# Engineering a nanobody against a plasmid stabilization system protein

The target was the plasmid stabilization system protein of Methanobrevibacter curvatus.

Target sequence: MLINLKNTSYKLIFSNKSDKYLKNLKKDNKEDFNNLISKTILITKNPYDSKSLKCKFKGLKRVEYRGYRIVFYIKNKTNPPEIQILDIGLRKIVYK

Starting nanobody, numbered sequentially along the chain: EVQLQASGGGLVQAGGSLRLSCAASRSIKGYRGMGWYRQAPGKQRELVASILRLGLPIYPDSVKGRFAISRDNAENTVYLQMNSLKPEDTAVYYCNTVDMNGSDFWGQGTQVTVSS

Predicted complex (target, then binder):
Amino acid sequence: MLINLKNTSYKLIFSNKSDKYLKNLKKDNKEDFNNLISKTILITKNPYDSKSLKCKFKGLKRVEYRGYRIVFYIKNKTNPPEIQILDIGLRKIVYK
Amino acid sequence: EVQLQASGGGLVQAGGSLRLSCAASRSIKGYRGMGWYRQAPGKQRELVASILRLGLPIYPDSVKGRFAISRDNAENTVYLQMNSLKPEDTAVYYCNTVDMNGSDFWGQGTQVTVSS
Repeated sequence: MLINLKNTSYKLIFSNKSDKYLKNLKKDNKEDFNNLISKTILITKNPYDSKSLKCKFKGLKRVEYRGYRIVFYIKNKTNPPEIQILDIGLRKIVYK
Repeated sequence: EVQLQASGGGLVQAGGSLRLSCAASRSIKGYRGMGWYRQAPGKQRELVASILRLGLPIYPDSVKGRFAISRDNAENTVYLQMNSLKPEDTAVYYCNTVDMNGSDFWGQGTQVTVSS
């Protein structure tokens, strides 16, 4: 785990794309919404346990969960450091 | 530069309720999110609740069903209603916002103490 200068956990930030996806998912499938939210929060506790994407997507990480894929970036140069959730969707659609 | 002022902390017995307020010094319309974090002595600061730009509330499992975040854009204020409080909720609570550029701003903390 990287040292946090202010001894805080990673800050969780959602892109506009992921925000919109989650808002629609809450209406369409509340159970999956709740599970994905819990998963994004767990990512902030152990972000380096996630698999890296292929080298052409350098710096991006992914987690697969219940048929969904979460793509995120770890931004360590901020204080506190950040987990930026870039994309969420069904695994076959989010294939970057 | 936005400044955040947190208030509403205090001492309460287990099972009780508190309502925290976080007032912003200027409009936060369009900011990526606002939220509450907490830090107990010797522990890392952790997310308690966040409300995203489009109004979506986010909670960790530890407070889900007991805490509710809400936003009043007319007053540039975010509230955290905390019900069914437990001793493990004892911490300094900090409010936070993230502007459109990804810069974050923190308020001063407010102490919440839950006695058994």

All structures and outcomes below were predicted by computation, and none was verified by measurement.

## CDR2 and the target's helical surface

The first candidate, L54Y/T97E, was predicted to bind less avidly than the starting design. The binder's Leu54 had rested against target Asp19 and Lys20, with a backbone hydrogen bond to Lys23, while its Thr97 had only grazed target Lys11. No reliable structure emerged to show which mutation was responsible.

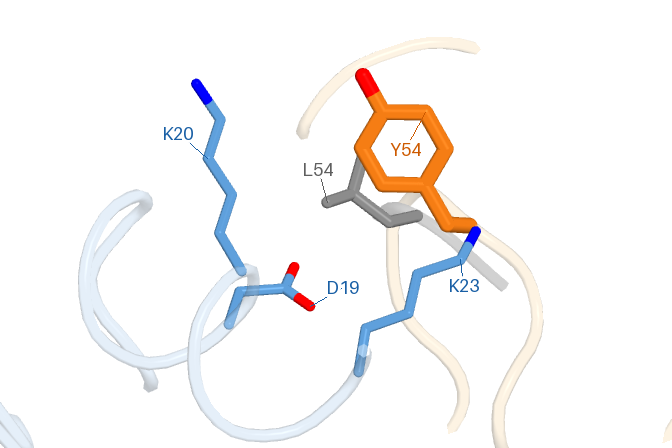
L54Y is overlaid on the earlier pose, with the old side chain gray, the new one orange, and target Asp19, Lys20 and Lys23 blue. The close-ups each come from a single predicted structure, whose polar contacts are dashed; the text goes by what most predictions agree on, which may be fewer bonds.

Following R53L/L56V, predicted binding was weaker. Leucine could not reproduce the side-chain hydrogen bond from binder Arg53 to target Asn16, and valine shortened the side chain lying against target Leu22, Lys23 and Phe33. The candidate's placement was uncertain, so the cause remained open.

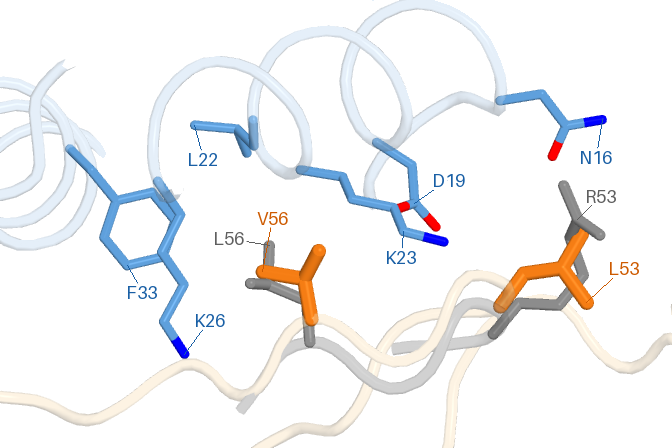
R53L/L56V is shown with target Asn16, Leu22, Lys23 and Phe33.

With R53K/L56V included, the binder was expected to underperform the working design, still the starting sequence. Keeping a positive charge at binder position 53 thus did not rescue the pair, and there was no dependable pose to explain why.

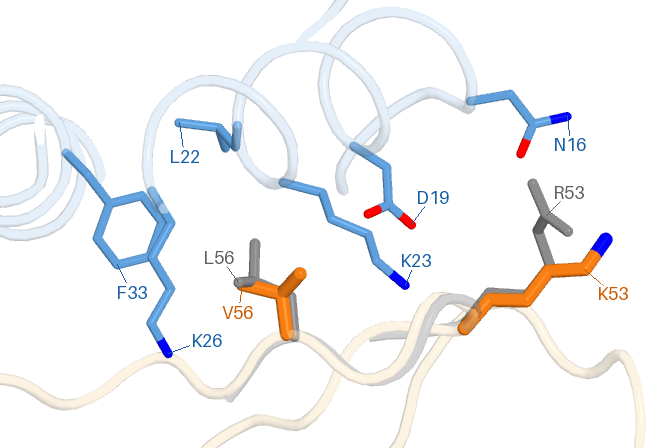
R53K/L56V is overlaid on the earlier pose near target Asn16, Leu22, Lys23 and Phe33.

L56D/N96D was flagged for a possible loss of predicted affinity. Binder Leu56 had occupied a largely nonpolar patch, and binder Asn96 had hydrogen-bonded to target Lys11. The new contacts could not be established, but burying a carboxylate beside target Leu22 and Phe33 would plausibly be costly.

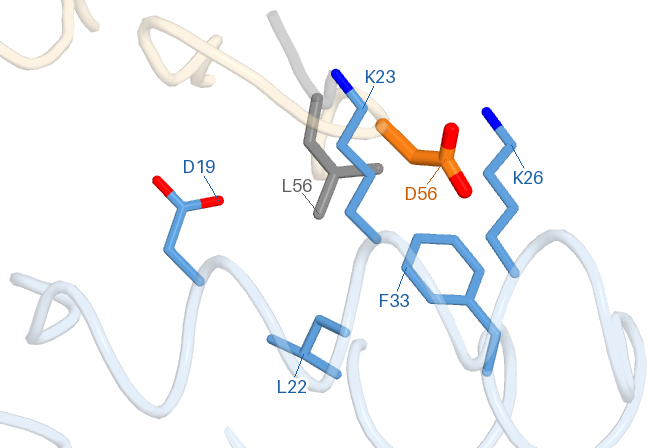
L56D is overlaid on the earlier pose beside target Leu22, Lys23 and Phe33.

L54S/M100Q seemed to enhance modelled affinity, and this candidate became the working design. Binder Ser54 replaced leucine's packing with side-chain and backbone hydrogen bonds to target Asp19, while keeping the backbone bond to Lys23. Elsewhere, the binder's Arg53 lost its bond to target Asn16, and its Ile58 lost contact with target Phe14. Binder residue 100 had no lasting contact in either form, making serine the likelier contributor, although neither mutation was tested alone.

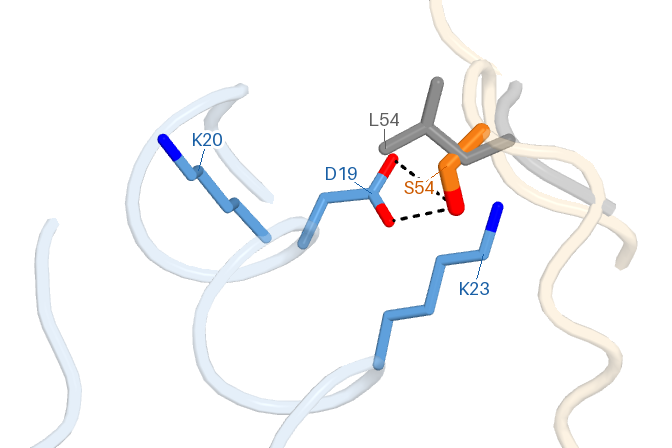
L54S is shown with target Asp19, Lys20 and Lys23.

The candidate with S54G/L56F was predicted to bind far less avidly than the working design. Glycine removed the hydroxyl that had bonded to target Asp19, and phenylalanine added bulk where leucine had met target Leu22, Lys23 and Phe33. Either could have mattered, and the complex was too uncertain to distinguish them.

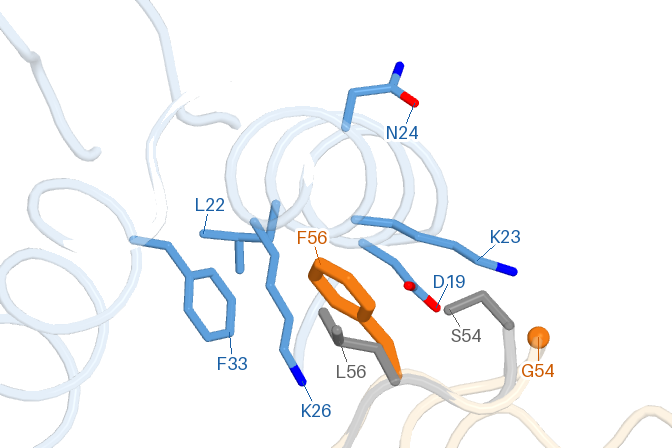
S54G/L56F is overlaid on the earlier pose near target Asp19, Leu22, Lys23 and Phe33.

After S54D alone, computed binding was much weaker. No trustworthy pose was obtained, but chemistry suggested a reason. Serine could donate a hydrogen bond to target Asp19, whereas aspartate would confront it with another negative charge.

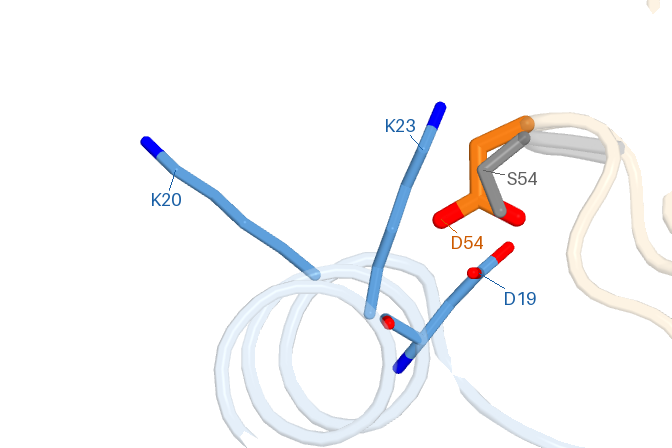
S54D is overlaid on the earlier pose beside target Asp19, Lys20 and Lys23.

## Around the target's strand at Phe14

A binder carrying L52K was expected to fall far short of the working design. Its Leu52 had lain against target Phe14 and Asp19. Lysine might have paired with the aspartate, but losing a nonpolar partner for the aromatic ring probably cost more. No reliable structure was available to check this inference.

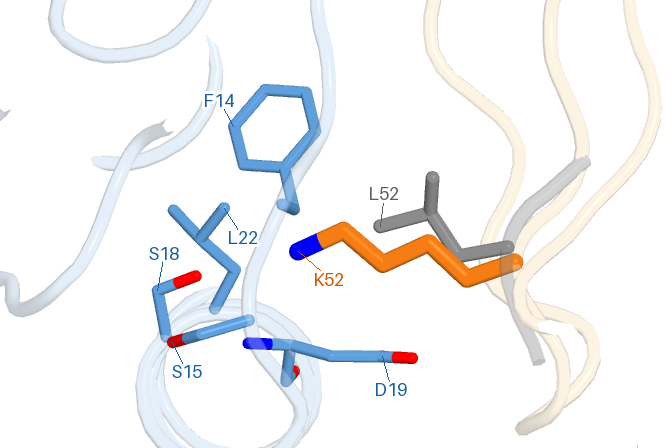
L52K is overlaid on the earlier pose near target Phe14, Asp19 and Leu22.

G33Q registered a possible gain in predicted affinity and was carried forward. Glycine at this CDR1 position had made no stable contact, whereas glutamine hydrogen-bonded to the backbone of target Leu12 and Phe14. An amide can both donate and accept hydrogen bonds, which probably suited the exposed edge of this strand. The binder's Ile58 also regained contact with target Phe14, while its Val98 lost contact with target Lys11.

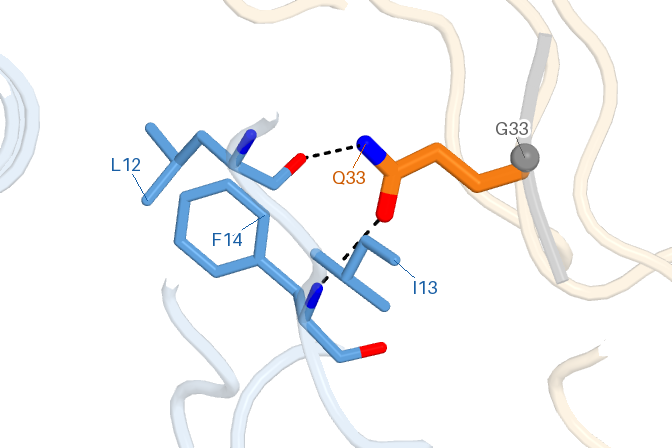
G33Q is shown with target Leu12, Ile13 and Phe14.

Q33N/L52K appeared to diminish modelled affinity sharply. Asparagine, a methylene shorter than glutamine, might have failed to reach the target backbone, but its position was unresolved. Because L52K had already caused a large loss alone, this candidate said little about asparagine.

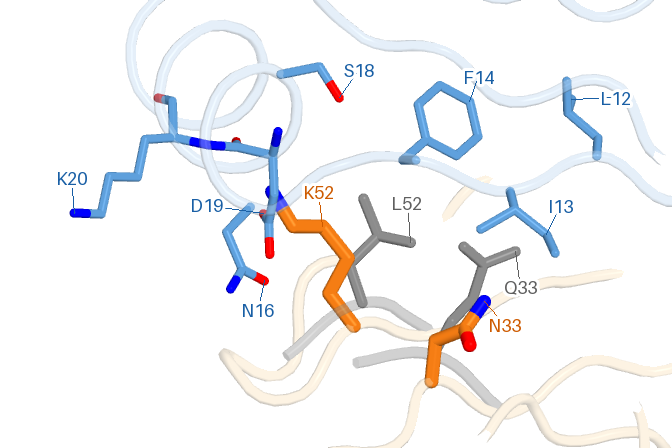
Q33N/L52K is overlaid on the earlier pose near target Leu12, Phe14 and Asp19.

The L52I/I58P candidate was predicted to bind much less avidly than the working design. Binder Leu52 and Ile58 had both touched target Phe14, with Ile58 also reaching target Ile37. Isoleucine moved the side-chain branch nearer the backbone, and proline constrained the backbone itself. Either might have disturbed the packing, although no clear pose showed this.

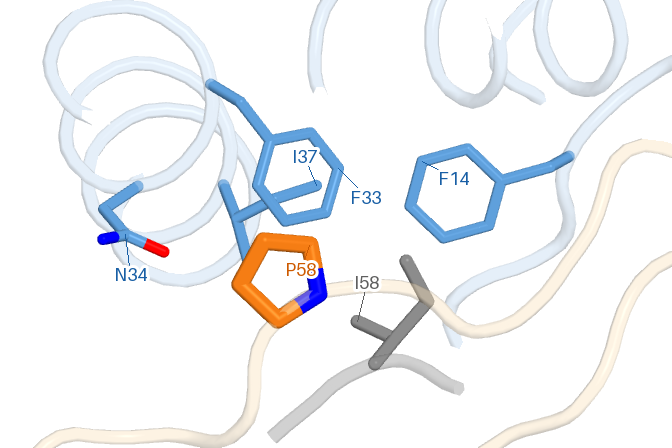
I58P is overlaid on the earlier pose beside target Phe14, Phe33 and Ile37.

Following I58V, predicted binding was about as strong as before, and the working design kept isoleucine. Valine still met target Phe14 and Ile37, suggesting that the missing methyl group was dispensable. In the binder's framework, Arg45 gained a backbone hydrogen bond to target Ser9, while Gln44 lost its bond to the backbone of target Lys6.

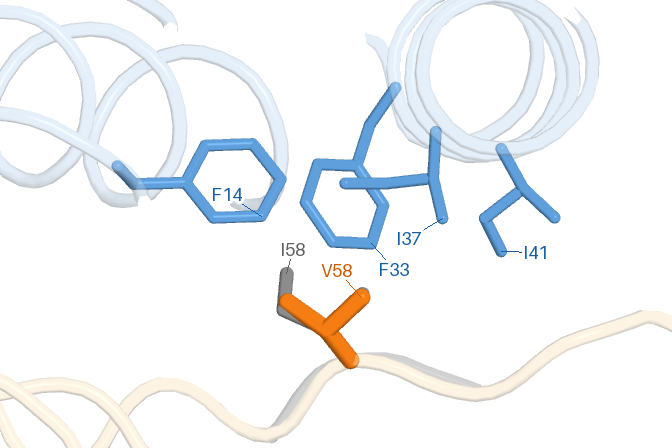
I58V is shown with target Phe14, Phe33, Ile37 and Ile41.

## The target's helices from Asp19 to Ile41

With R53L included, the binder was expected to track the working design closely, and the mutation was not retained. Binder Arg53 by now bonded to target Asp19 through its backbone, which leucine did too. That probably explained why removing the charge mattered so little.

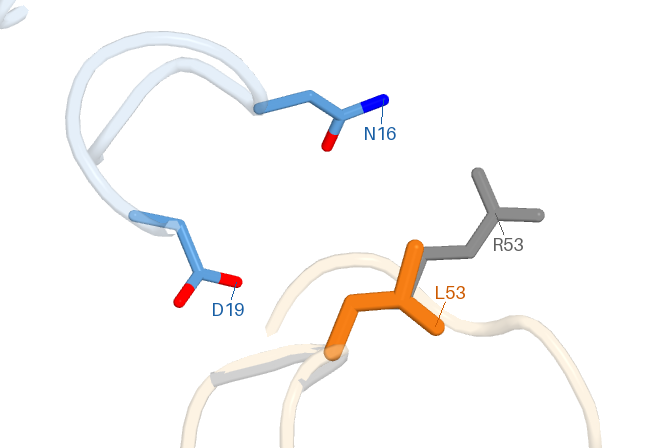
R53L is shown with target Asn16 and Asp19.

L56V/P57E signalled a possible gain in computed affinity, and both mutations entered the working design. Binder Val56 kept leucine's contacts with target Leu22, Lys23 and Phe33. Binder Pro57 had only brushed target Lys26 and Phe33, and glutamate merely brushed the latter. The binder's Ile58 now reached target Ile41, perhaps improving the nonpolar fit, while its Gln44 lost the bond to target Lys6.

L56V had earlier appeared in losing pairs, but both its partner mutation and the surrounding sequence were now different. The gain could not be assigned to either mutation alone.

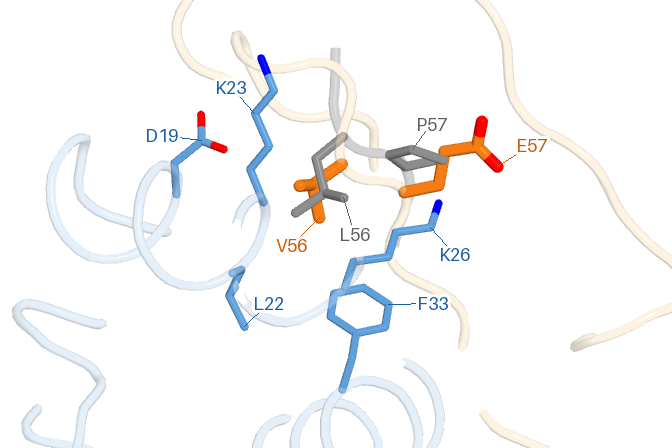
L56V/P57E is shown with target Leu22, Lys23, Lys26 and Phe33.

I58V, tried in this new background, seemed to leave predicted affinity intact and was not adopted. Valine preserved the contacts with target Phe14, Ile37 and Ile41, again suggesting that either branched hydrophobic residue would serve.

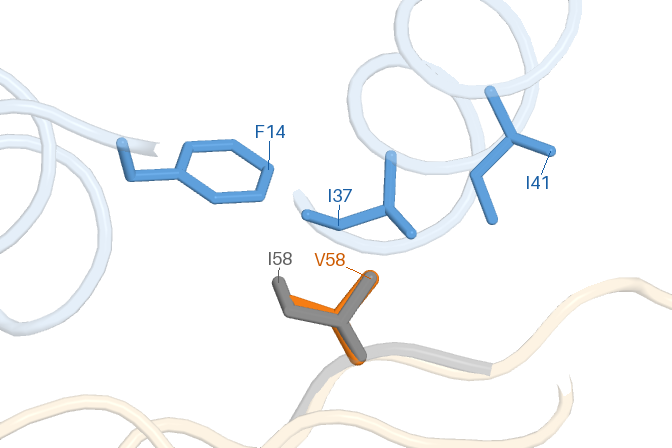
I58V is shown with target Phe14, Ile37 and Ile41.

## The target's strand, Lys11 and the Phe33 patch

The candidate with Q33W/R53Y was predicted to bind far less avidly than the working design. Binder Trp33 lay across target Leu12, Ile13 and Phe14 without glutamine's hydrogen bonds, while binder Tyr53 kept the backbone bond to target Asp19. The binder's Ile58, Val98 and Trp106 lost contact with target Ile41, Ile13 and Lys11, respectively. The bulky tryptophan was the likelier cause, although it was not tested separately.

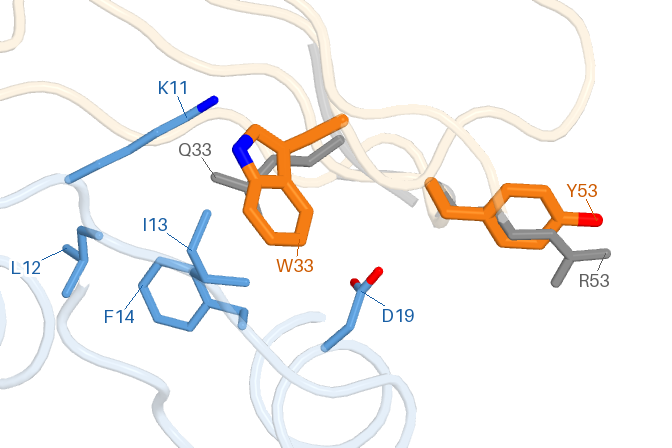
Q33W/R53Y is shown with target Leu12, Ile13, Phe14 and Asp19.

Following L52Q/D104S, modelled binding was weaker. Binder Gln52 still touched target Asp19 but no longer covered Phe14. Binder Ser104 removed a like charge near target Glu82, yet exchanged a salt bridge with target Lys11 for a hydrogen bond. The binder's Arg53 also lost its bond to target Asp19, and its Ile58 parted from target Ile41. Together, these losses apparently outweighed any relief of repulsion.

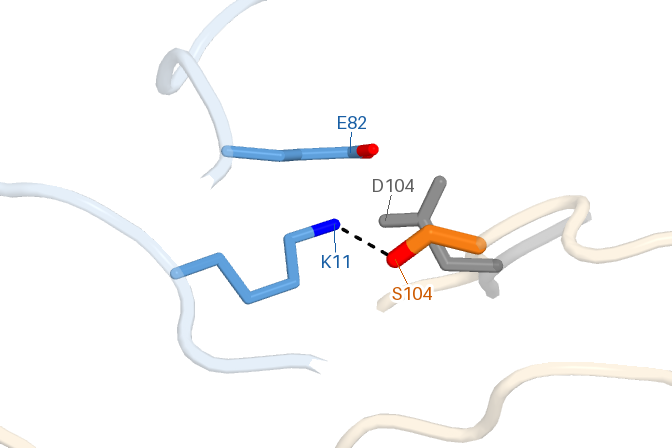
D104S is shown with target Lys11 and Glu82.

With V56F/N96G included, the binder was expected to underperform the working design by a wide margin. Binder Phe56 kept valine's contacts and added target Asp19, while binder Gly96 gave up a marginal contact with target Lys11. The binder's Thr97 gained a backbone hydrogen bond to that lysine, but its Arg53 and Asp61 lost their bonds to target Asp19 and Ser38. The larger ring may have shifted the binder, or glycine may have loosened CDR3.

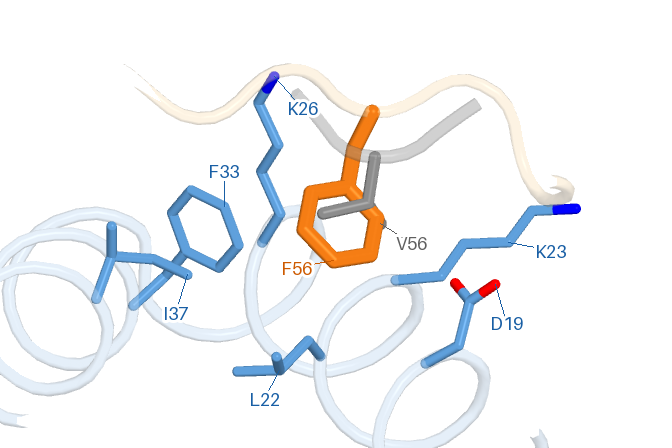
V56F is shown with target Asp19, Leu22, Lys23 and Phe33.

## The interface as a whole

The best design carried G33Q/L54S/L56V/P57E/M100Q. It was predicted to bind far better than the starting nanobody, and its interface was modelled with confidence.

Final sequence: EVQLQASGGGLVQAGGSLRLSCAASRSIKGYRQMGWYRQAPGKQRELVASILRSGVEIYPDSVKGRFAISRDNAENTVYLQMNSLKPEDTAVYYCNTVDQNGSDFWGQGTQVTVSS

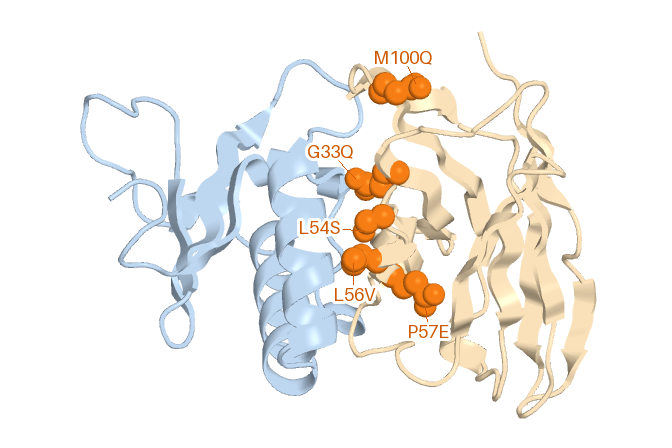
The final complex is shown with the target pale blue, the binder pale orange, and side chains that differ from the start as orange spheres.

The predictions favored a binder combining well-placed hydrogen bonds with modestly sized nonpolar side chains. The clearest gain came from glutamine at binder position 33, bonded to the backbone of target Leu12 and Phe14. At binder position 54, they favored serine, a small donor facing target Asp19. The binder's preferred nonpolar residues were leucine at 52 against target Phe14, valine at 56 (adopted together with Glu57) against target Leu22 and Phe33, and isoleucine or valine at 58 against target Phe14, Ile37 and Ile41. Binder position 53 acted through its backbone and tolerated leucine.

Around this core, binder Asp104 formed a salt bridge with target Lys11. Other supporting contacts were never varied, including binder Tyr37 and Trp106 against that lysine, binder Leu47 and Pro60 against target Ile41, and binder Asp61 bonded to target Ser38.

The predictions argued most directly against lysine at binder position 52 and aspartate at 54. They also disfavored candidates with tryptophan at 33, isoleucine or glutamine at 52, phenylalanine or aspartate at 56, or proline at 58, although each of these was tested only alongside another mutation.